# Reading the interface between a nanobody and MIX23

The target is MIX23 from Bombus, possibly a single domain of the protein: MIKDALKKMRQLDDKIIYMLNAILPTESFKGQSDPTTKCKDLYEQIQTGHKSRALAITRCLNASKEKVNQLKAERDNGNDSPQLLKALRKEQNTLRLLQSELNIEEVVKDHTVEAYYKKCRGFYKPSTDIEI

The starting binder is a nanobody of 121 residues: QVQLQESGGGLVQPGGSLRLSCAASGRIDSRHAMSWFRQAPGKEREFVATAYSIADYTFYADSVQGRFTVSRDNAKNTVYLQMNSLKPEDTAVYYCAIRPLRSGGRGDYYWGQGTQVTVSS

Computed backbone of the complex, before any changes:
Amino acid sequence: MIKDALKKMRQLDDKIIYMLNAILPTESFKGQSDPTTKCKDLYEQIQTGHKSRALAITRCLNASKEKVNQLKAERDNGNDSPQLLKALRKEQNTLRLLQSELNIEEVVKDHTVEAYYKKCRGFYKPSTDIEI
Amino acid sequence: QVQLQESGGGLVQPGGSLRLSCAASGRIDSRHAMSWFRQAPGKEREFVATAYSIADYTFYADSVQGRFTVSRDNAKNTVYLQMNSLKPEDTAVYYCAIRPLRSGGRGDYYWGQGTQVTVSS
């Protein structure tokens, strides 16, 4: 479920890279749009898309952490049924997958930002790369 | 401080192959990108390829896509650049670079000293 949603949301970055490499120079040549305004809009889309995806993953990761803690507490209180131990293993695997998705998200953002600066450095340099 | 050591450059005929290596040592952020850049005489330094420490993702310049392959040996903190179907236009000094992945940061690259690749008939 979350993996399928992330794949769809990450198509935004593929579209941004396509626009940077193929369309943006053509639009600038035709004079249809200000390159500075286009680059600013693309940068904002990169940041907003990444933030949205990272938030979604973090929410699922925190929920999975809580469920693992609940299952461990039941085990520590003496419940060692096969069903409990199986549920614990399954949730621990889900937690590992979510951490992997967060790592992938950082790589996707980094890749898109590098492509952005290659084409947009001369038009729009965001005043802050410092995230709070 | 991180230190980078490139090796594997040399002279090769057009159509030939070379494999470059770059070993990183010192203080290495666990979340990093390692990249190859090149600079031909009289030209600006240009991007070639990147590999990431935290995922199996790679990125290539259009000019080398399909001919070059970047890979990693995590145990050795080493990145490789396999260069196939080499052309005279690939002649350059090849630089290894490493950059930590930080929220909101594009990179403070640490650079190696470079290794010469010459493709000549």

The site is a helical stretch of the target from about N103 to K119, where hydrophobic residues such as V107 lie among charged ones such as D110 and E114. The nanobody meets it mainly with its CDR2 and CDR3 loops. Numbering runs sequentially along each chain and follows no antibody scheme.

All structures and binding effects here are predicted by computer, and none is measured in a laboratory. Each round changes the template, the best nanobody so far, and is judged against it.

## CDR3 and its neighbouring loops

What does R106F do in CDR3? Result: Predicted binding stays about the same, and the template stands. The arginine rests against target Y117, near the like charge of target R121. Phenylalanine removes that charge and touches target V113 and Y117 in a shifted pose, with no net benefit.

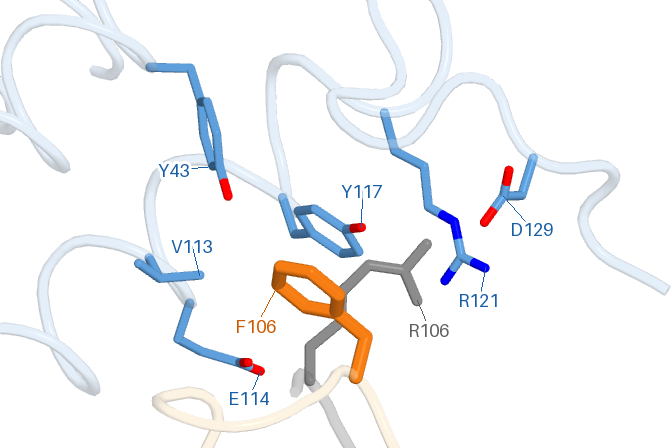
R106F near target V113, Y117 and R121, with the old side chain gray, the new one orange and target residues blue. Here and below, any dashes link polar atoms that lie close in one sampled model; the text counts only contacts that most of the models share.

How does R31H/Y52H/R99N, spread over all three loops, fare? Result: It is predicted to impair binding severely, and no reliable pose emerges. Binder R31 only grazes the target, but Y52 lies against target V107 and hydrogen-bonds to D110, while binder R99 forms salt bridges with target D110 and E114. The shorter replacements probably cannot keep those links, though the blame cannot be divided.

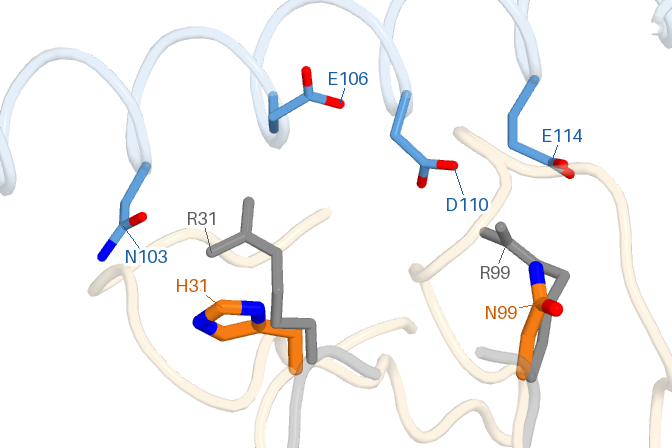
R99N and R31H overlaid on the template's pose, with target N103, E106, D110 and E114.

What about I54A/R99G/G104D? Result: The trio is predicted to diminish binding sharply, leaving the placement uncertain. Alanine trims binder I54, which covers target N103 and V107, and glycine removes R99's charge. The new aspartate replaces a glycine that skims target K109, D129 and E131. Any of these could contribute.

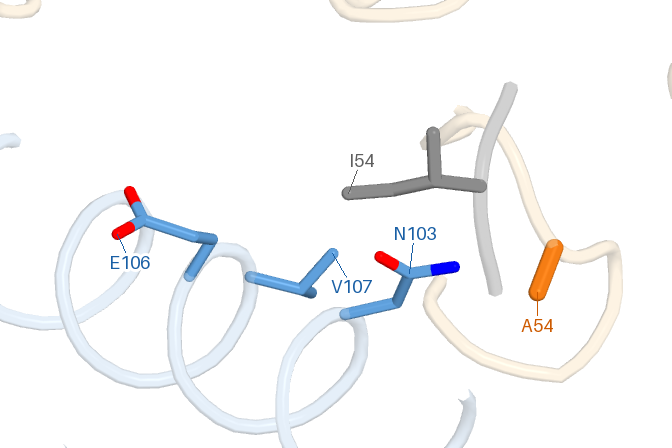
I54A overlaid on the template's pose, with target N103, E106 and V107.

## CDR2 and position 99 along the helix

What follows from I54F/F59T/Y109L? Result: This set is predicted to impair binding. In a shifted pose, binder F54 adds contact with target E106 and a backbone hydrogen bond to N103. However, binder T59 loses the phenylalanine's contact with target H111, and binder L109 loses a faint one with target E114. The lost ring at 59 may outweigh the gains, but it is not tested alone.

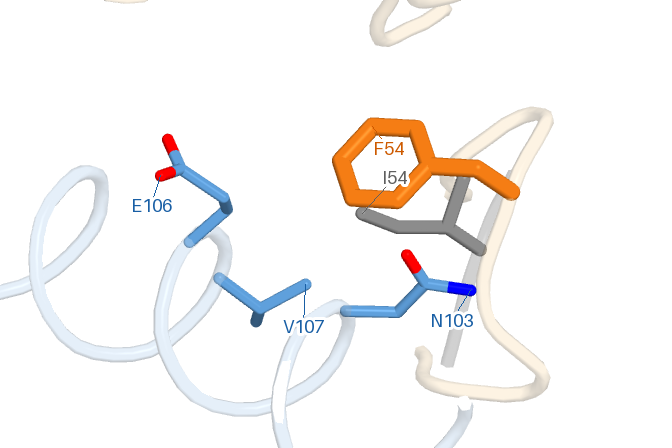
I54F beside target N103, E106 and V107.

How does Y52N/F59N/R99T compare? Result: It is predicted to diminish binding greatly, and no pose is trustworthy. Small polar side chains replace both the rings that cover target V107 and H111 and the arginine that pairs with target D110 and E114. Packing and charge pairing probably suffer together.

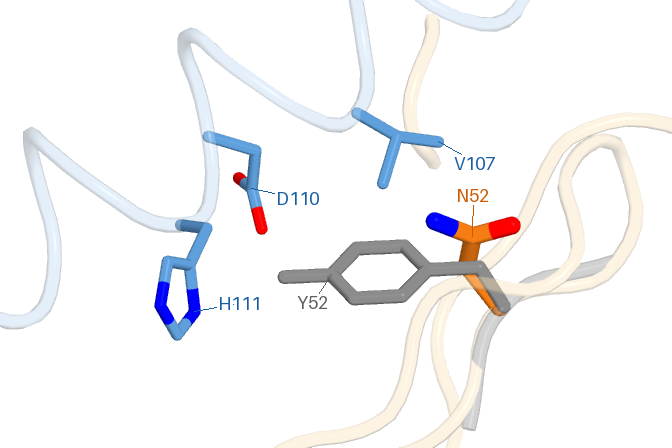
Y52N overlaid on the template's pose, with target V107, D110 and H111.

What does R99G do alone? Result: This single change is predicted to impair binding drastically, with no dependable pose. Glycine offers nothing to target D110 and E114, which suggests that the salt bridges matter, although a looser CDR3 backbone could also be responsible.

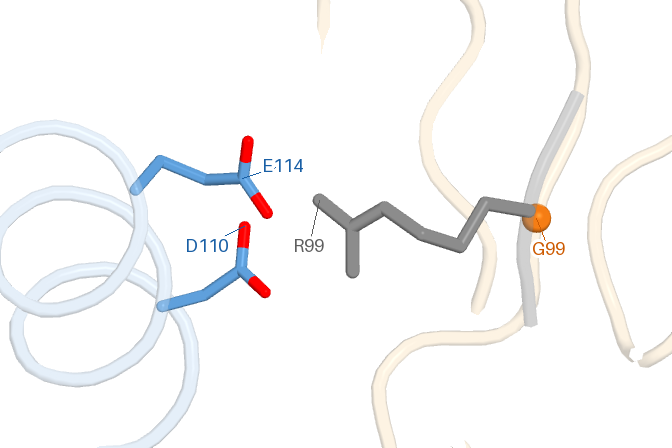
R99G overlaid on the template's pose, with target D110 and E114.

And Y52P by itself? Result: Proline is predicted to diminish binding steeply, and the complex cannot be placed with confidence. It lacks both the aromatic face that meets target V107 and the hydroxyl suited to target D110. It may distort CDR2 as well.

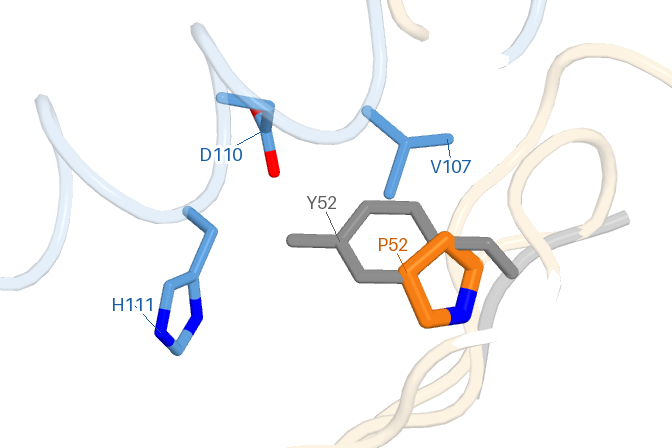
Y52P overlaid on the template's pose, with target V107, D110 and H111.

What happens with R99A? Result: It is predicted to impair binding heavily, again without a credible pose. Alanine lacks glycine's unusual flexibility, so the likelier explanation is the loss shared by every replacement at 99: a long, positive side chain reaching target D110 and E114.

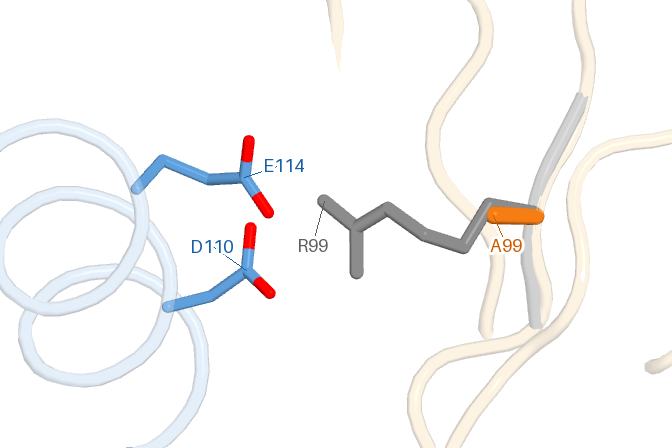
R99A overlaid on the template's pose, with target D110 and E114.

## CDR1 and CDR3 around the acidic patch

What does R31P do in CDR1? Result: It is predicted to boost binding and becomes the template. Arginine only brushes target N103 and E106, whereas the compact proline ring settles against N103.

The pose shifts too. Binder Y52 gains packing and a hydrogen bond to the backbone at target H111, and binder I54 takes over target I104 from Y57. Binder F59 leaves target H111, and binder R106 leaves target Y117 for D110 and E114. The benefit may come from this reseating as much as from proline's own contact.

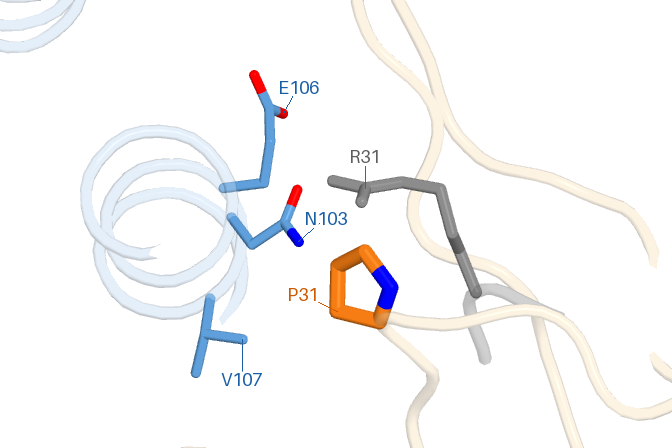
R31P beside target N103, E106 and V107.

What is the effect of R106T on this template? Result: Threonine is predicted to diminish binding. Binder R106 now forms salt bridges with target D110 and E114, and the short, neutral replacement makes no lasting contact. The new partners probably explain why losing this arginine costs something here when R106F did not in the starting pose.

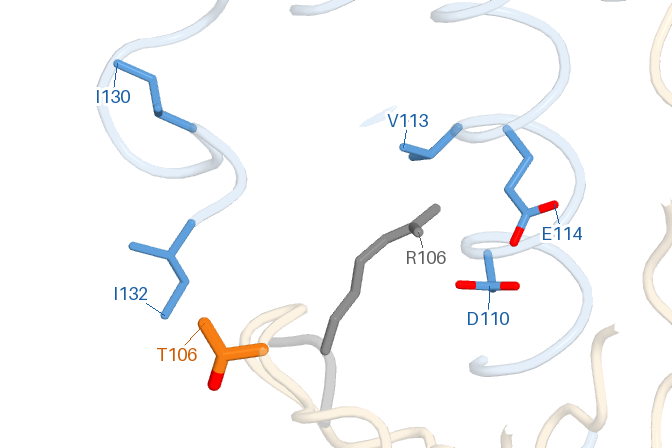
R106T near target D110, V113 and E114.

How does D56G/L101V/G104S fare? Result: The combination is predicted to improve binding, and all three changes enter the template. Binder positions 56 and 104 have no steady contact before or after, and valine at 101 touches target E106, V107 and D110 just as leucine does. Elsewhere, binder P31 reaches target V107, and framework D62 gains a salt bridge with target K119. The changed residues' own contacts do not explain the gain, and none can be singled out.

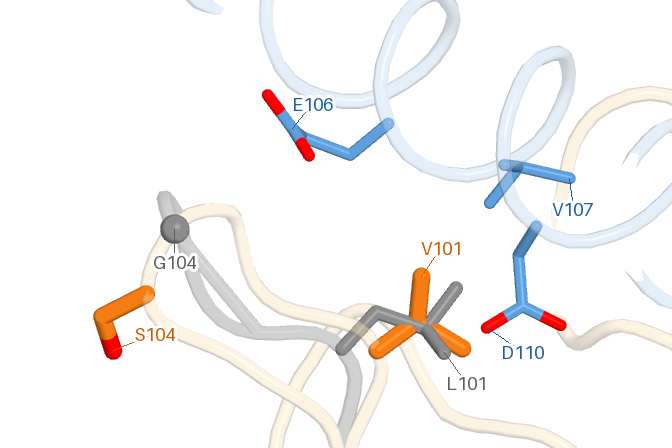
L101V and G104S, with target E106, V107 and D110.

## The CDR2 tyrosines and nearby loop positions

What comes of Y52G/Y57F/R106Q? Result: It is predicted to impair binding profoundly, with no convincing pose. Glycine removes the tyrosine that covers target V107, D110 and H111 and hydrogen-bonds to the latter two. Glutamine cannot keep the salt bridge to target E114. Phenylalanine retains the ring at 57, so it looks the mildest change, though it is not isolated.

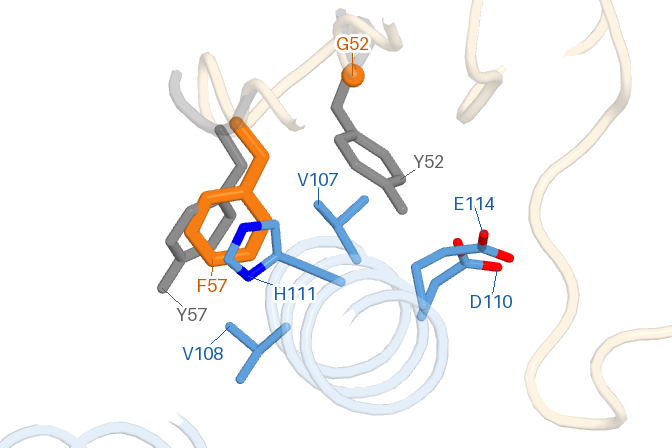
Y57F and Y52G overlaid on the template's pose, with target V107, V108, D110 and H111.

What about Y52K/Y57F/R102N? Result: These changes are predicted to diminish binding markedly, and the pose is again unresolved. Lysine could in principle pair with target D110, but it lacks tyrosine's flat packing surface. Binder R102 hardly meets target E106, so position 52 is the stronger suspect, although Y57F may share the blame.

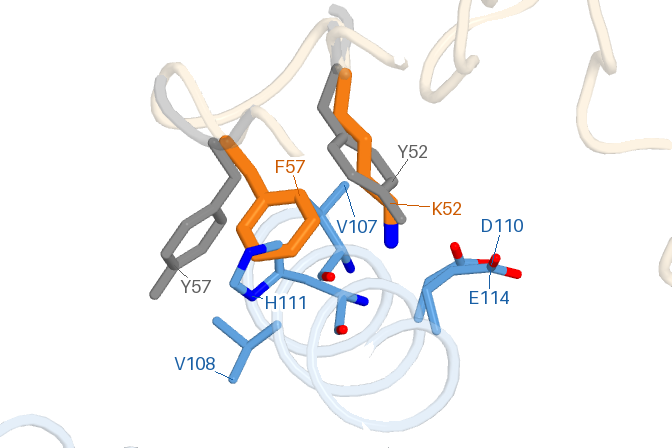
Y52K and Y57F overlaid on the template's pose, with target V107, V108, D110 and H111.

What does S103N do in CDR3? Result: It is predicted to leave binding essentially unchanged, so serine stays. The serine's backbone hydrogen bond to target E106 disappears, as does the salt bridge from binder D62 to target K119. Neither seems decisive.

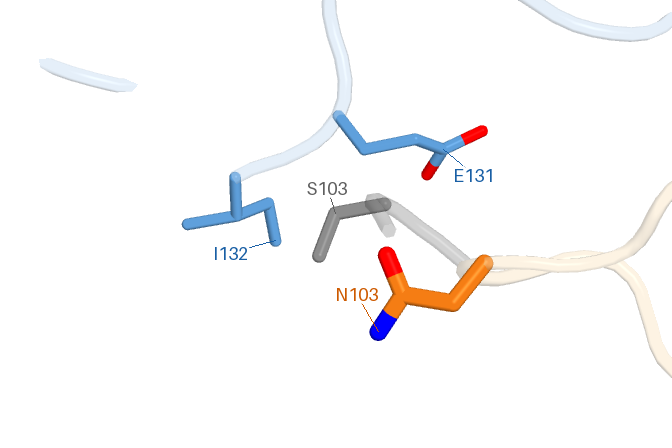
S103N with the old binder overlaid on the new pose, near target E131 and I132.

How does P31R/I54G/V101L turn out? Result: It is predicted to impair binding severely, and no stable placement is found. Positions 31 and 101 revert to their starting residues, undoing the proline that touches target N103 and V107. Glycine strips away the isoleucine covering target N103, I104 and V107. The starting design holds a pose with both older residues, which points toward I54G without proving it.

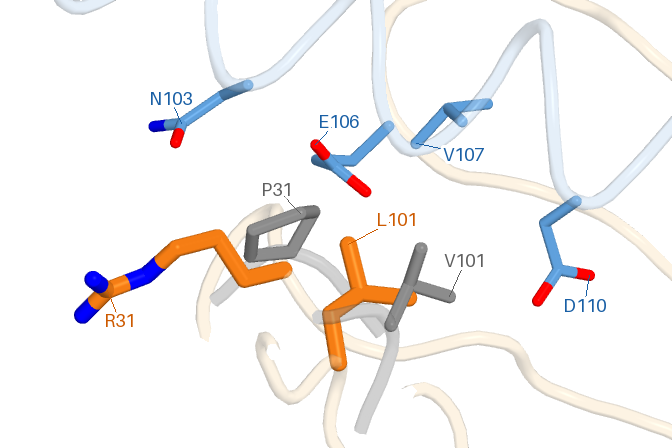
V101L and P31R overlaid on the template's pose, with target N103, E106, V107 and D110.

What is the effect of R102M? Result: Predicted binding hardly moves, and the template is kept. Both side chains only skim target E106, so the charge here appears to contribute little.

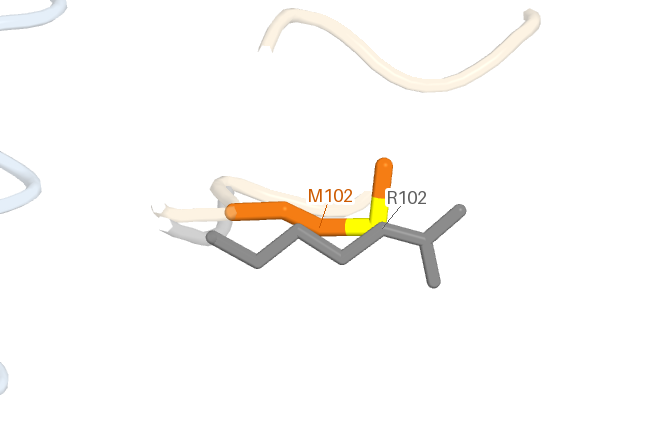
R102M, with no target residue close enough to be drawn.

What happens with Y57P in CDR2? Result: The change is predicted to diminish binding strongly. Tyrosine spans target V107, V108 and H111, while proline touches I104 and V107 in a shifted pose. Binder P31 loses target N103 and V107, and Y52 stops packing against target H111. Binder F59 moves onto target V107 and H111, and R106 returns to target Y117. The tyrosine probably helps hold the seating that arrives with R31P.

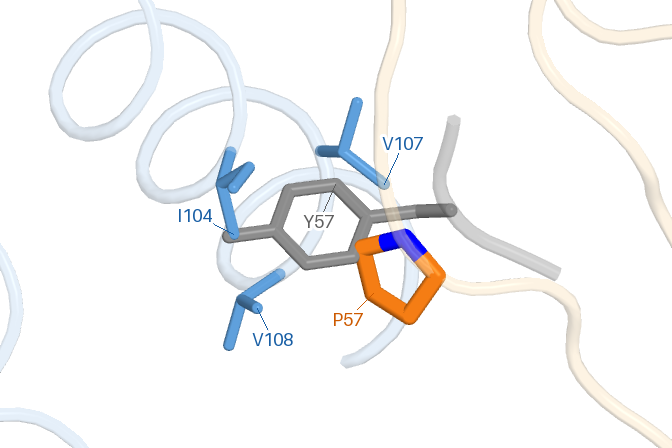
Y57P with the old binder overlaid on the new pose, beside target I104, V107 and V108.

## What MIX23 asks of a binder

The best design carries R31P/D56G/L101V/G104S. It is predicted to bind far better than the start, with moderate confidence in the modelled interface.

Its sequence is: QVQLQESGGGLVQPGGSLRLSCAASGRIDSPHAMSWFRQAPGKEREFVATAYSIAGYTFYADSVQGRFTVSRDNAKNTVYLQMNSLKPEDTAVYYCAIRPVRSSGRGDYYWGQGTQVTVSS

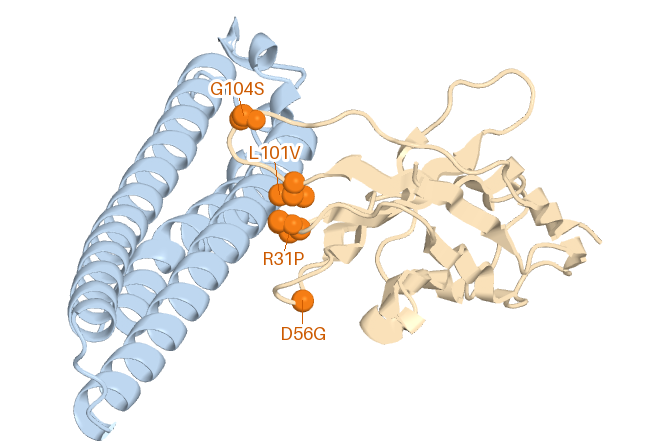
The final complex, with the target pale blue, the binder pale orange and side chains that differ from the start as orange spheres.

The predictions favor close packing around target V107. That means a compact proline at binder 31, isoleucine at 54, an aliphatic residue at 101 and tyrosines at 52 and 57, with Y52 also supplying hydrogen bonds. They favor arginine at binder 99 for target D110 and E114, and at 106 when the pose brings it to the same acidic patch.

Farther along the helix, binder F59 lies against target E114, A115 and K118, and binder D62 pairs with target K118 and K119, though neither is changed alone. Binder positions 102 and 103 tolerate the replacements tried. The predictions argue against short, uncharged residues at 99 and proline at 52 or 57, and, less directly, against any other loss of Y52 or trimming of I54.